Student: The target is a ChrR-like cupin domain-containing protein.

Target sequence: MDLLNQDKHTWERYTGTSLGRTVDYSGTILGFHDDAHVDVLYRWAPNAYCHFHRHFAPASSIVLEGEFHVYDYVDGKEVGHRIRQVGDYSHTSGIEDHIEQGGPEGALVIFSLYAPDGVLTQRLDDDGSVMQTVTLDALKTKHTALL

Starting nanobody sequence: EVQLVESGGGLVQAGGSLRLFCAASGFTIKGYLLAWLRQAPGKRREWVADILIPFFKKYADSVKDRFTISRDNAKNTVSLQMNSLKPEDTAIYFCARADPELPPRVKRTEDDFGYWGQGTQVTVSS

Co-folded model of the target and the binder:
Amino acid sequence: MDLLNQDKHTWERYTGTSLGRTVDYSGTILGFHDDAHVDVLYRWAPNAYCHFHRHFAPASSIVLEGEFHVYDYVDGKEVGHRIRQVGDYSHTSGIEDHIEQGGPEGALVIFSLYAPDGVLTQRLDDDGSVMQTVTLDALKTKHTALL
Amino acid sequence: EVQLVESGGGLVQAGGSLRLFCAASGFTIKGYLLAWLRQAPGKRREWVADILIPFFKKYADSVKDRFTISRDNAKNTVSLQMNSLKPEDTAIYFCARADPELPPRVKRTEDDFGYWGQGTQVTVSS
């Protein structure tokens, strides 16, 4: 599969506001490999964010294009900021609250998610209230419907 | 059809222990928020504990450190280990499931859960 040829993917675009920031990013599901794994390609618009969210699924990720910023939160307060360049590999396994941002030319990032418990993330409101729980089964249903 | 069936209730002396079980059918519990609530005579149902994944559990202050919620996705069951039981723990205990597409409150109430079992009676004698 040619990850860098963005015209060959079906993108779902997400827009809005989160933590007072402009949300503009897109995702495409690359595949489900068993009952617990999903690979997703995400694309951030220049300087734009994803939604504030709690991440449950262990994830491995690689930055493919641009620059990728990760802002970590504890108890509603920013406690860390990491900048990831092209070729950066990362693995996380804890439950973390964060928001991510594309750099001046955006970002393209592949994620390999392991969700043995069926939960990927929870989207959070600005005060940390849960707005939606994103599950592996819901992604499978959405993916099947788009084919 | 979604069904939740509780079992393991009974009569127990204060200070004793009891383990409740909830068997789910008609859906796979993996990925769902599962909870125990209880209703004492003349009171509204109150949230006791919930579990989203094995490492993400919440408890009401009144049962913290005495009760342990667990799930077994392979057996499609949820359980509640209740230790150091007190007479005020006397209630009908219900297993419940939330809807992932609806925003739950920070402090859970019965309104956060759309599917319920029939309940199992727990009676704690002094």
């Amino acid at each position: 599969m040619d990850l860098l040829n963005q015209d060959k993917h079906t993108w779902e675009r997400y827009t809005g506001t989160s933590l007072g920031r402009t949300v503009d990013y897109s995702g495409t599901i690359l595949g489900f490999h068993d009952d617990a794994h999903v690979d997703v390609l995400y694309r951030w618009a220049p300087n734009a964010y994803c939604h504030f969210h709690r991440h449950f699924a262990p994830a491995s990720s690689i930055v493919l294009e641009g620059e990728f910023h990760v802002y970590d939160y504890v108890d509603g307060k920013e406690v860390g900021h990491r900048i990831r360049q092209v070729g950066d590999y990362s693995h996380t396994s804890g439950i973390e609250d964060h928001i991510e941002q594309g750099g001046p030319e955006g970002a393209l990032v592949i994620f390999s998610l392991y969700a043995p418990d069926g939960v990927l993330t929870q989207r959070l409101d600005d005060d940390g209230s849960v707005m939606q729980t994103v599950t592996l089964d819901a992604l499978k249903t959405k993916h099947t419907a788009l084919l | 059809e979604v069904q939740l069936v509780e079992s393991g209730g009974g009569l127990v002396q204060a200070g004793g222990s009891l383990r409740l079980f909830c068997a789910a059918s008609g859906f796979t519990i993996k990925g769902y928020l599962l909870a125990w609530l209880r209703q004492a005579p003349g009171k509204r149902r109150e949230w006791v504990a919930d579990i989203l994944i094995p490492f993400f559990k919440k408890y009401a202050d009144s049962v913290k450190d005495r009760f342990t919620i667990s799930r077994d996705n392979a057996k499609n069951t949820v359980s509640l280990q209740m230790n150091s039981l007190k007479p005020e723990d006397t209630a009908i205990y219900f297993c419940a499931r939330a809807d992932p597409e609806l925003p739950p409150r920070v402090k859970r109430t019965e309104d956060d859960f759309g599917y319920w079992g029939q309940g199992t009676q727990v009676t704690v004698s002094s």

Tutor: All the structures and binding outcomes here are computed predictions, and none comes from an assay.

Student: The first round is G31→I, in the binder's CDR1. What happens?

Tutor: Predicted binding is weaker, so the start remains the running best. G31 makes a backbone-to-backbone hydrogen bond with target D117, whereas the variant cannot be placed reliably. A branched side chain may not fit where the backbones come so close.

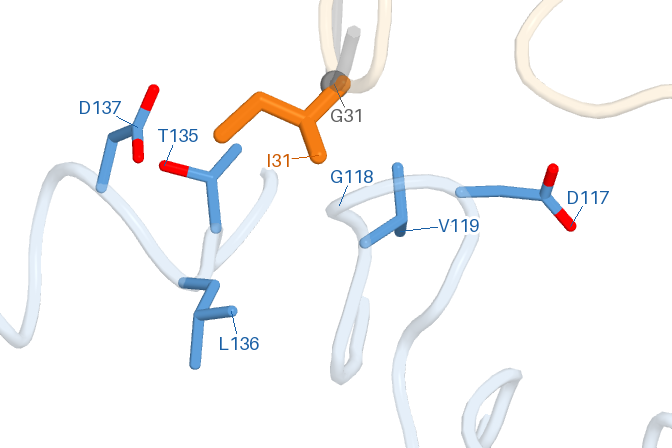
G31→I overlaid on the earlier pose near target D117, G118 and V119, with the old residue gray, the new one orange and target residues blue. Here and below, any dashes link polar atoms that lie close in one sampled model; the text goes by what most predictions agree on, which may be fewer bonds.

Student: What about K30→R in CDR1, together with L52→N in CDR2?

Tutor: The pair is a predicted loss. K30 hydrogen-bonds to the backbone of target P116 and rests against D117 and G118, while L52 lies against target F56 and V119. The variant's position is uncertain. Polar asparagine plausibly suits that greasy patch less well, but either swap could be responsible.

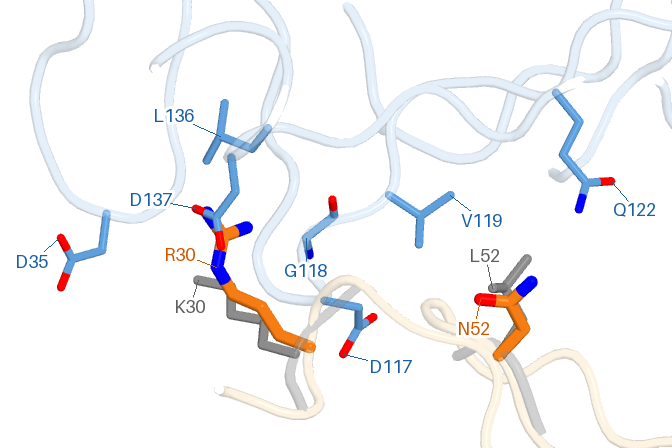
K30→R and L52→N overlaid on the earlier pose near target D117, G118, V119 and Q122.

Student: And L52→Q with F56→V, both in CDR2?

Tutor: They are predicted to impair binding. The binder's F56 sits against target R54, F56 and I95, so both swaps take nonpolar surface from the interface. That may be the cost, though there is no dependable model of the new contacts.

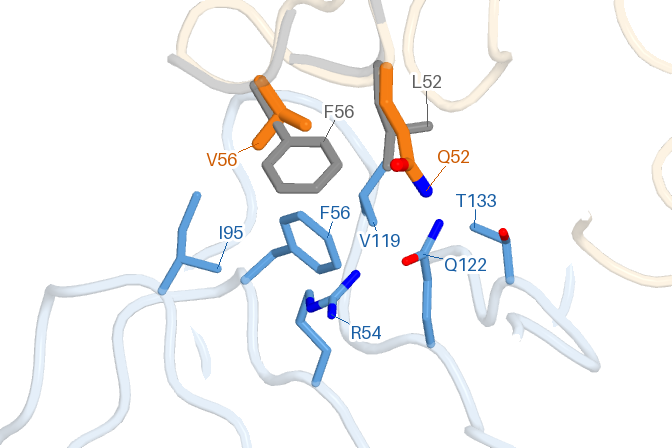
L52→Q and F56→V overlaid on the earlier pose near target R54, F56, I95 and V119.

Student: How does the binder fare with F56→L plus P100→L in CDR3?

Tutor: It is a poorer predicted binder, and the start stays in place. Leucine lacks the flat ring of binder F56 and the rigidity of P100, which only grazes target Q132 and T133. Either difference could matter, and where this variant sits is unresolved.

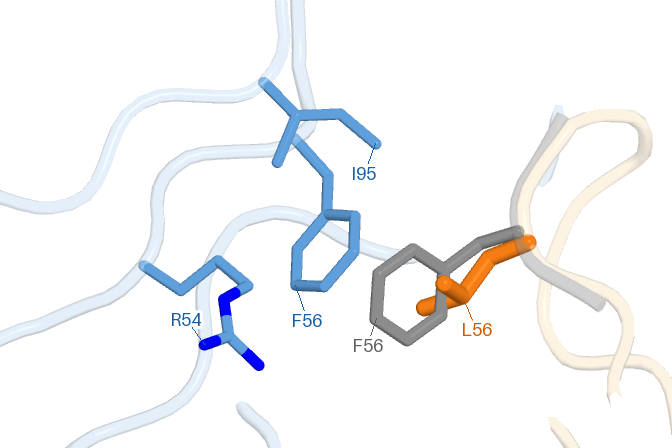
The binder's F56→L beside target R54, F56 and I95.

Student: What does L102→F do in CDR3?

Tutor: It brings a large predicted gain and becomes the running best. Its own contacts don't explain why: leucine just brushes target M131, and phenylalanine has no consistent partner. Elsewhere, binder P100, E101 and P103 now meet target T135, Q132 and V130, respectively, while K30 loses its bond to target P116. The loop may be settling differently.

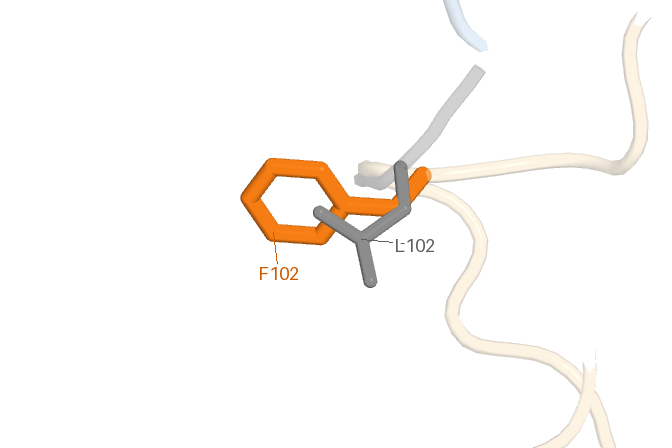
L102→F, with no target residue near enough to be drawn.

Student: Building on that, what about P104→V in the same loop?

Tutor: Predicted binding is much stronger, and this swap is carried forward too. Proline hardly reaches target V130, but valine forms a backbone-to-backbone hydrogen bond with it. V130 lies in a strand, and valine has the backbone NH that proline lacks, which probably helps the chains pair.

Binder V106 also comes against target G128 and hydrogen-bonds through its backbone to S129, and L52 reaches target Q122. In exchange, P100 and P103 give up their packing against target T135 and V130, and K30 loses a bond to the backbone of target D35.

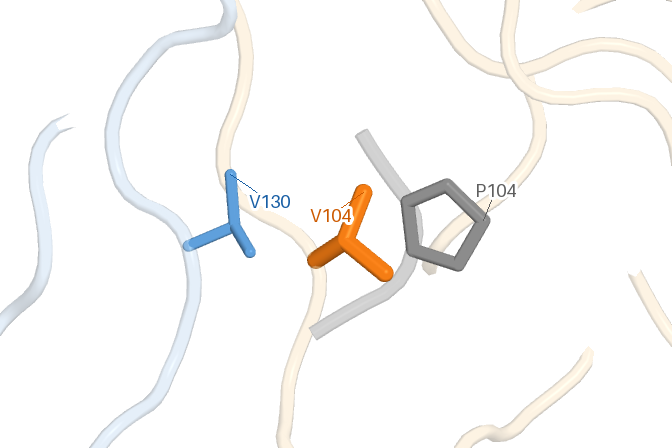
P104→V beside target V130.

Student: Does V104→I make a difference?

Tutor: Predicted binding is essentially unchanged, so valine stays. Isoleucine keeps the backbone bond with target V130, although binder V106 loses its bond to target S129. This fits position 104 working mainly through its backbone.

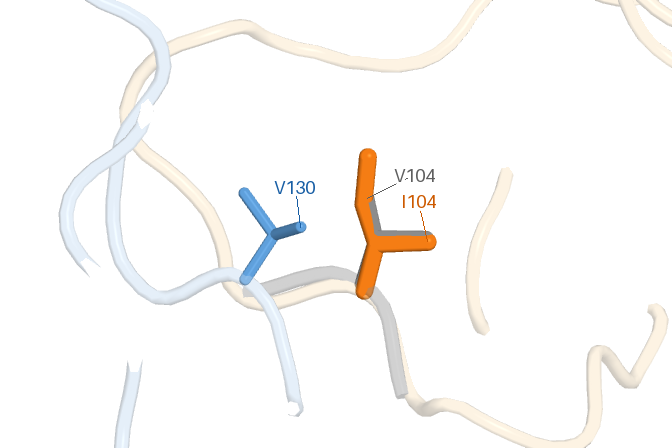
V104→I beside target V130.

Student: What happens with F102→G?

Tutor: The prediction is about level, and phenylalanine is retained. The ring only skims target V130 and M131. Glycine skims those and Q132, while binder P103 loses its packing against M131. With V104 present, the ring appears dispensable.

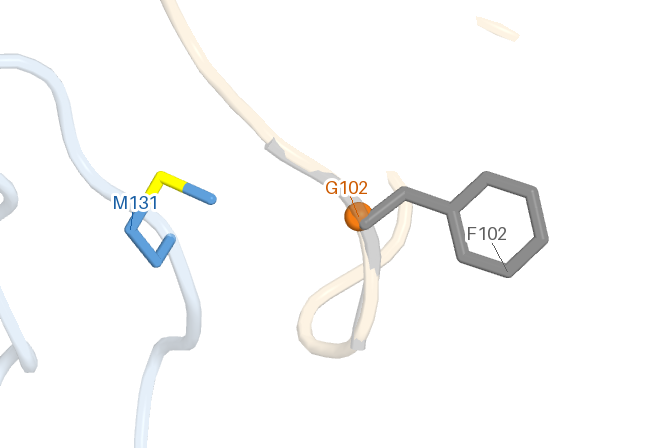
F102→G beside target M131.

Student: And F102→W?

Tutor: There is no clear predicted gain or loss, so the running best stands. Tryptophan makes the same glancing contact with target V130 and M131. Such tolerance of size suggests that this side chain fills no pocket.

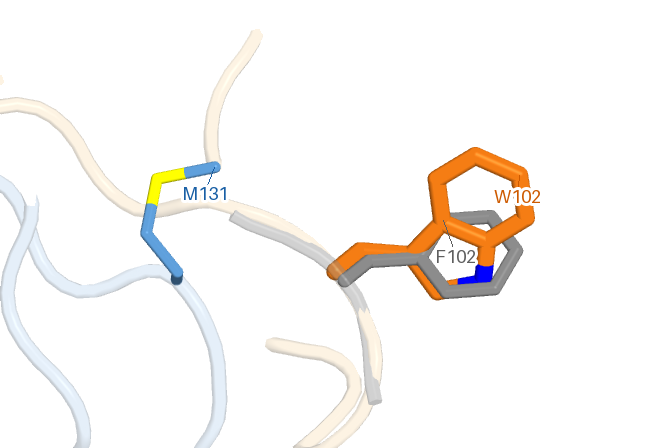
F102→W beside target M131.

Student: Back in CDR2, how does I53→H do?

Tutor: It is predicted to destabilize the complex and is dropped. Isoleucine lies against target F56, D117 and V119. Histidine keeps those, adds I95 and hydrogen-bonds to D117, while binder R71 gains a salt bridge with D117 and a bond to its backbone. These extra contacts don't explain the loss. Perhaps stripping water from the polar groups costs more than the bonds repay.

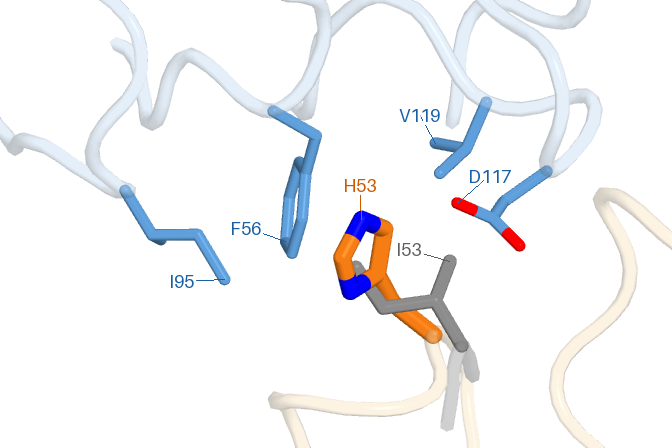
I53→H among target F56, I95, D117 and V119.

Student: Next door, what about L52→W?

Tutor: That is a large predicted loss. Leucine nestles against target F56, V119 and Q122, whereas the tryptophan variant finds no trustworthy placement. Its double ring is probably too bulky for the site.

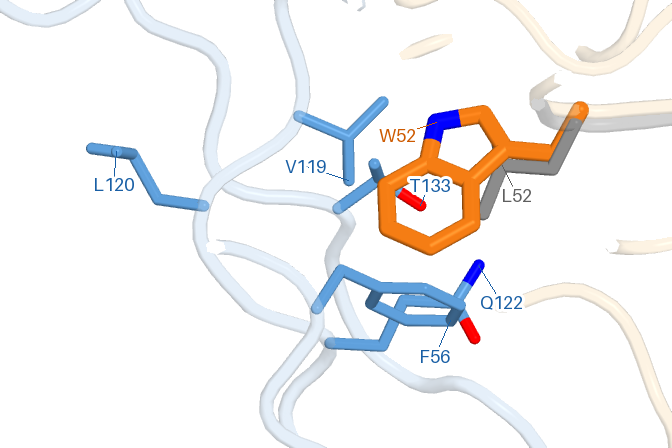
L52→W overlaid on the earlier pose near target F56, V119, Q122 and T133.

Student: And the round combining L52→F with E101→R in CDR3?

Tutor: Predicted binding is far weaker, so neither is kept. Phenylalanine retains leucine's partners and adds target T133, but arginine loses the hydrogen bond and packing that glutamate has with target Q132. Binder G31 and P54 also lose their hold on target D117, and I53 on V119. The ring may push its neighbors away, but its effect cannot be separated from that of the charge reversal.

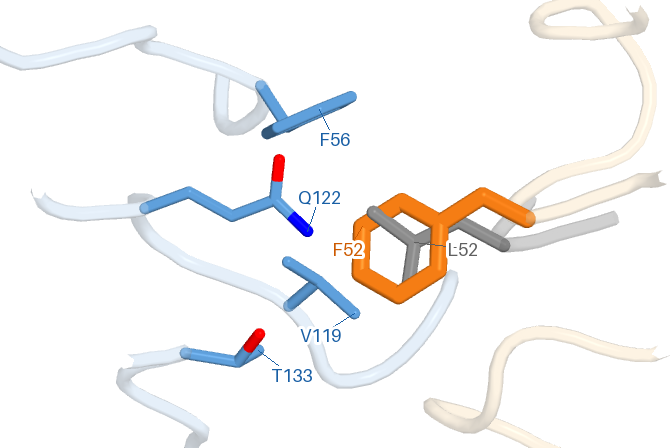
L52→F among target F56, V119, Q122 and T133.

Student: What does the binder's F56→V do alone?

Tutor: It makes a poorer predicted binder and is set aside. Phenylalanine spans target R54, F56 and I95, while valine reaches only target F56, and binder L52 loses contact with target Q122. Being hydrophobic seems insufficient here without the reach of a ring.

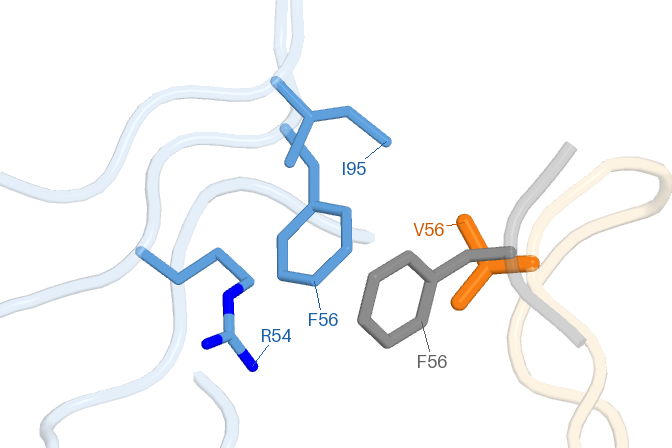
The binder's F56→V beside target R54, F56 and I95.

Student: How about V106→Y in CDR3?

Tutor: The swap is predicted to impair binding, so valine remains. The backbone hydrogen bond to target S129 survives, but the packing against G128 and S129 goes. A compact side chain apparently lies more snugly along this part of the strand.

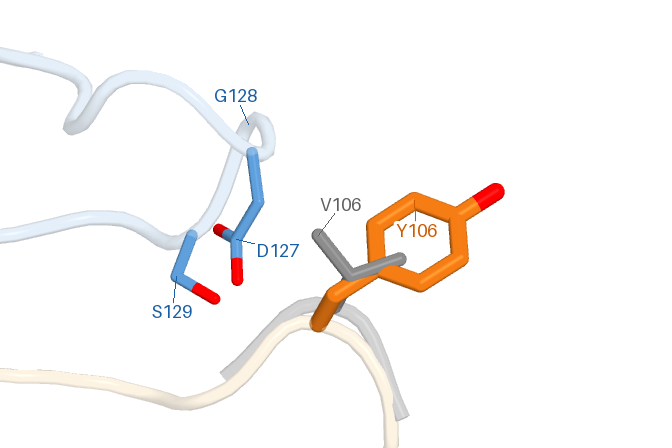
V106→Y beside target D127, G128 and S129.

Student: What comes of F55→T with F56→Y in CDR2?

Tutor: Together they are predicted to stabilize the complex, giving a new running best. Position 55 only brushes target I95, before and after. Tyrosine preserves the ring's contacts with target R54, F56 and I95 and adds a hydrogen bond to R54. Its hydroxyl is a plausible contributor, but neither swap appears alone, so the credit belongs to the pair.

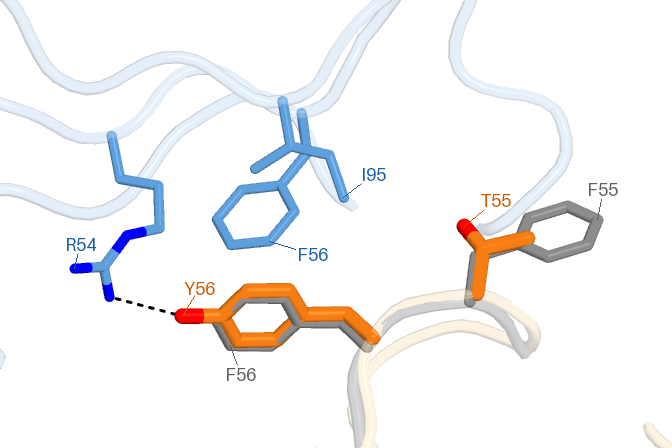
The binder's F55→T and F56→Y beside target R54, F56 and I95.

Student: Which design is best overall?

Tutor: The one carrying F55→T, F56→Y, L102→F and P104→V. It is a far better predicted binder than the start, with a confidently modelled interface.

Its sequence: EVQLVESGGGLVQAGGSLRLFCAASGFTIKGYLLAWLRQAPGKRREWVADILIPTYKKYADSVKDRFTISRDNAKNTVSLQMNSLKPEDTAIYFCARADPEFPVRVKRTEDDFGYWGQGTQVTVSS

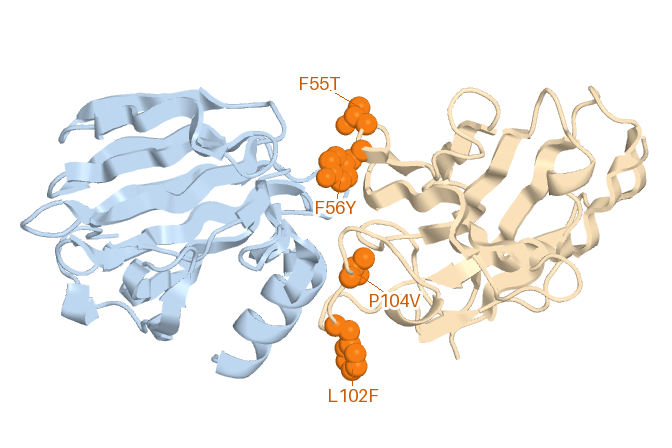
The whole final complex, with the target pale blue, the binder pale orange and side chains that differ from the start as orange spheres.

Student: So what does this target want from a binder?

Tutor: In CDR2, the predictions favor well-sized nonpolar side chains against target F56 and V119. That means leucine at 52 and isoleucine at 53, along with an aromatic ring at 56 spanning target R54, F56 and I95, best as tyrosine paired with T55. Binder K30, G31 and P54 hold the target loop around D117, with glycine preferred over isoleucine at 31.

In CDR3, they favor backbone hydrogen bonds along the target's strand: P100 with T133, V104 with V130, and V106 with S129. Valine or isoleucine serves at 104, valine suits 106, and E101 bonds to target Q132. Position 102 accepts very different sizes once V104 is present.

They disfavor proline at 104, tryptophan at 52, histidine at 53, valine at 56 and tyrosine at 106. Polar residues or phenylalanine at 52 and arginine at 101 are also suspect, though they appear only in paired swaps.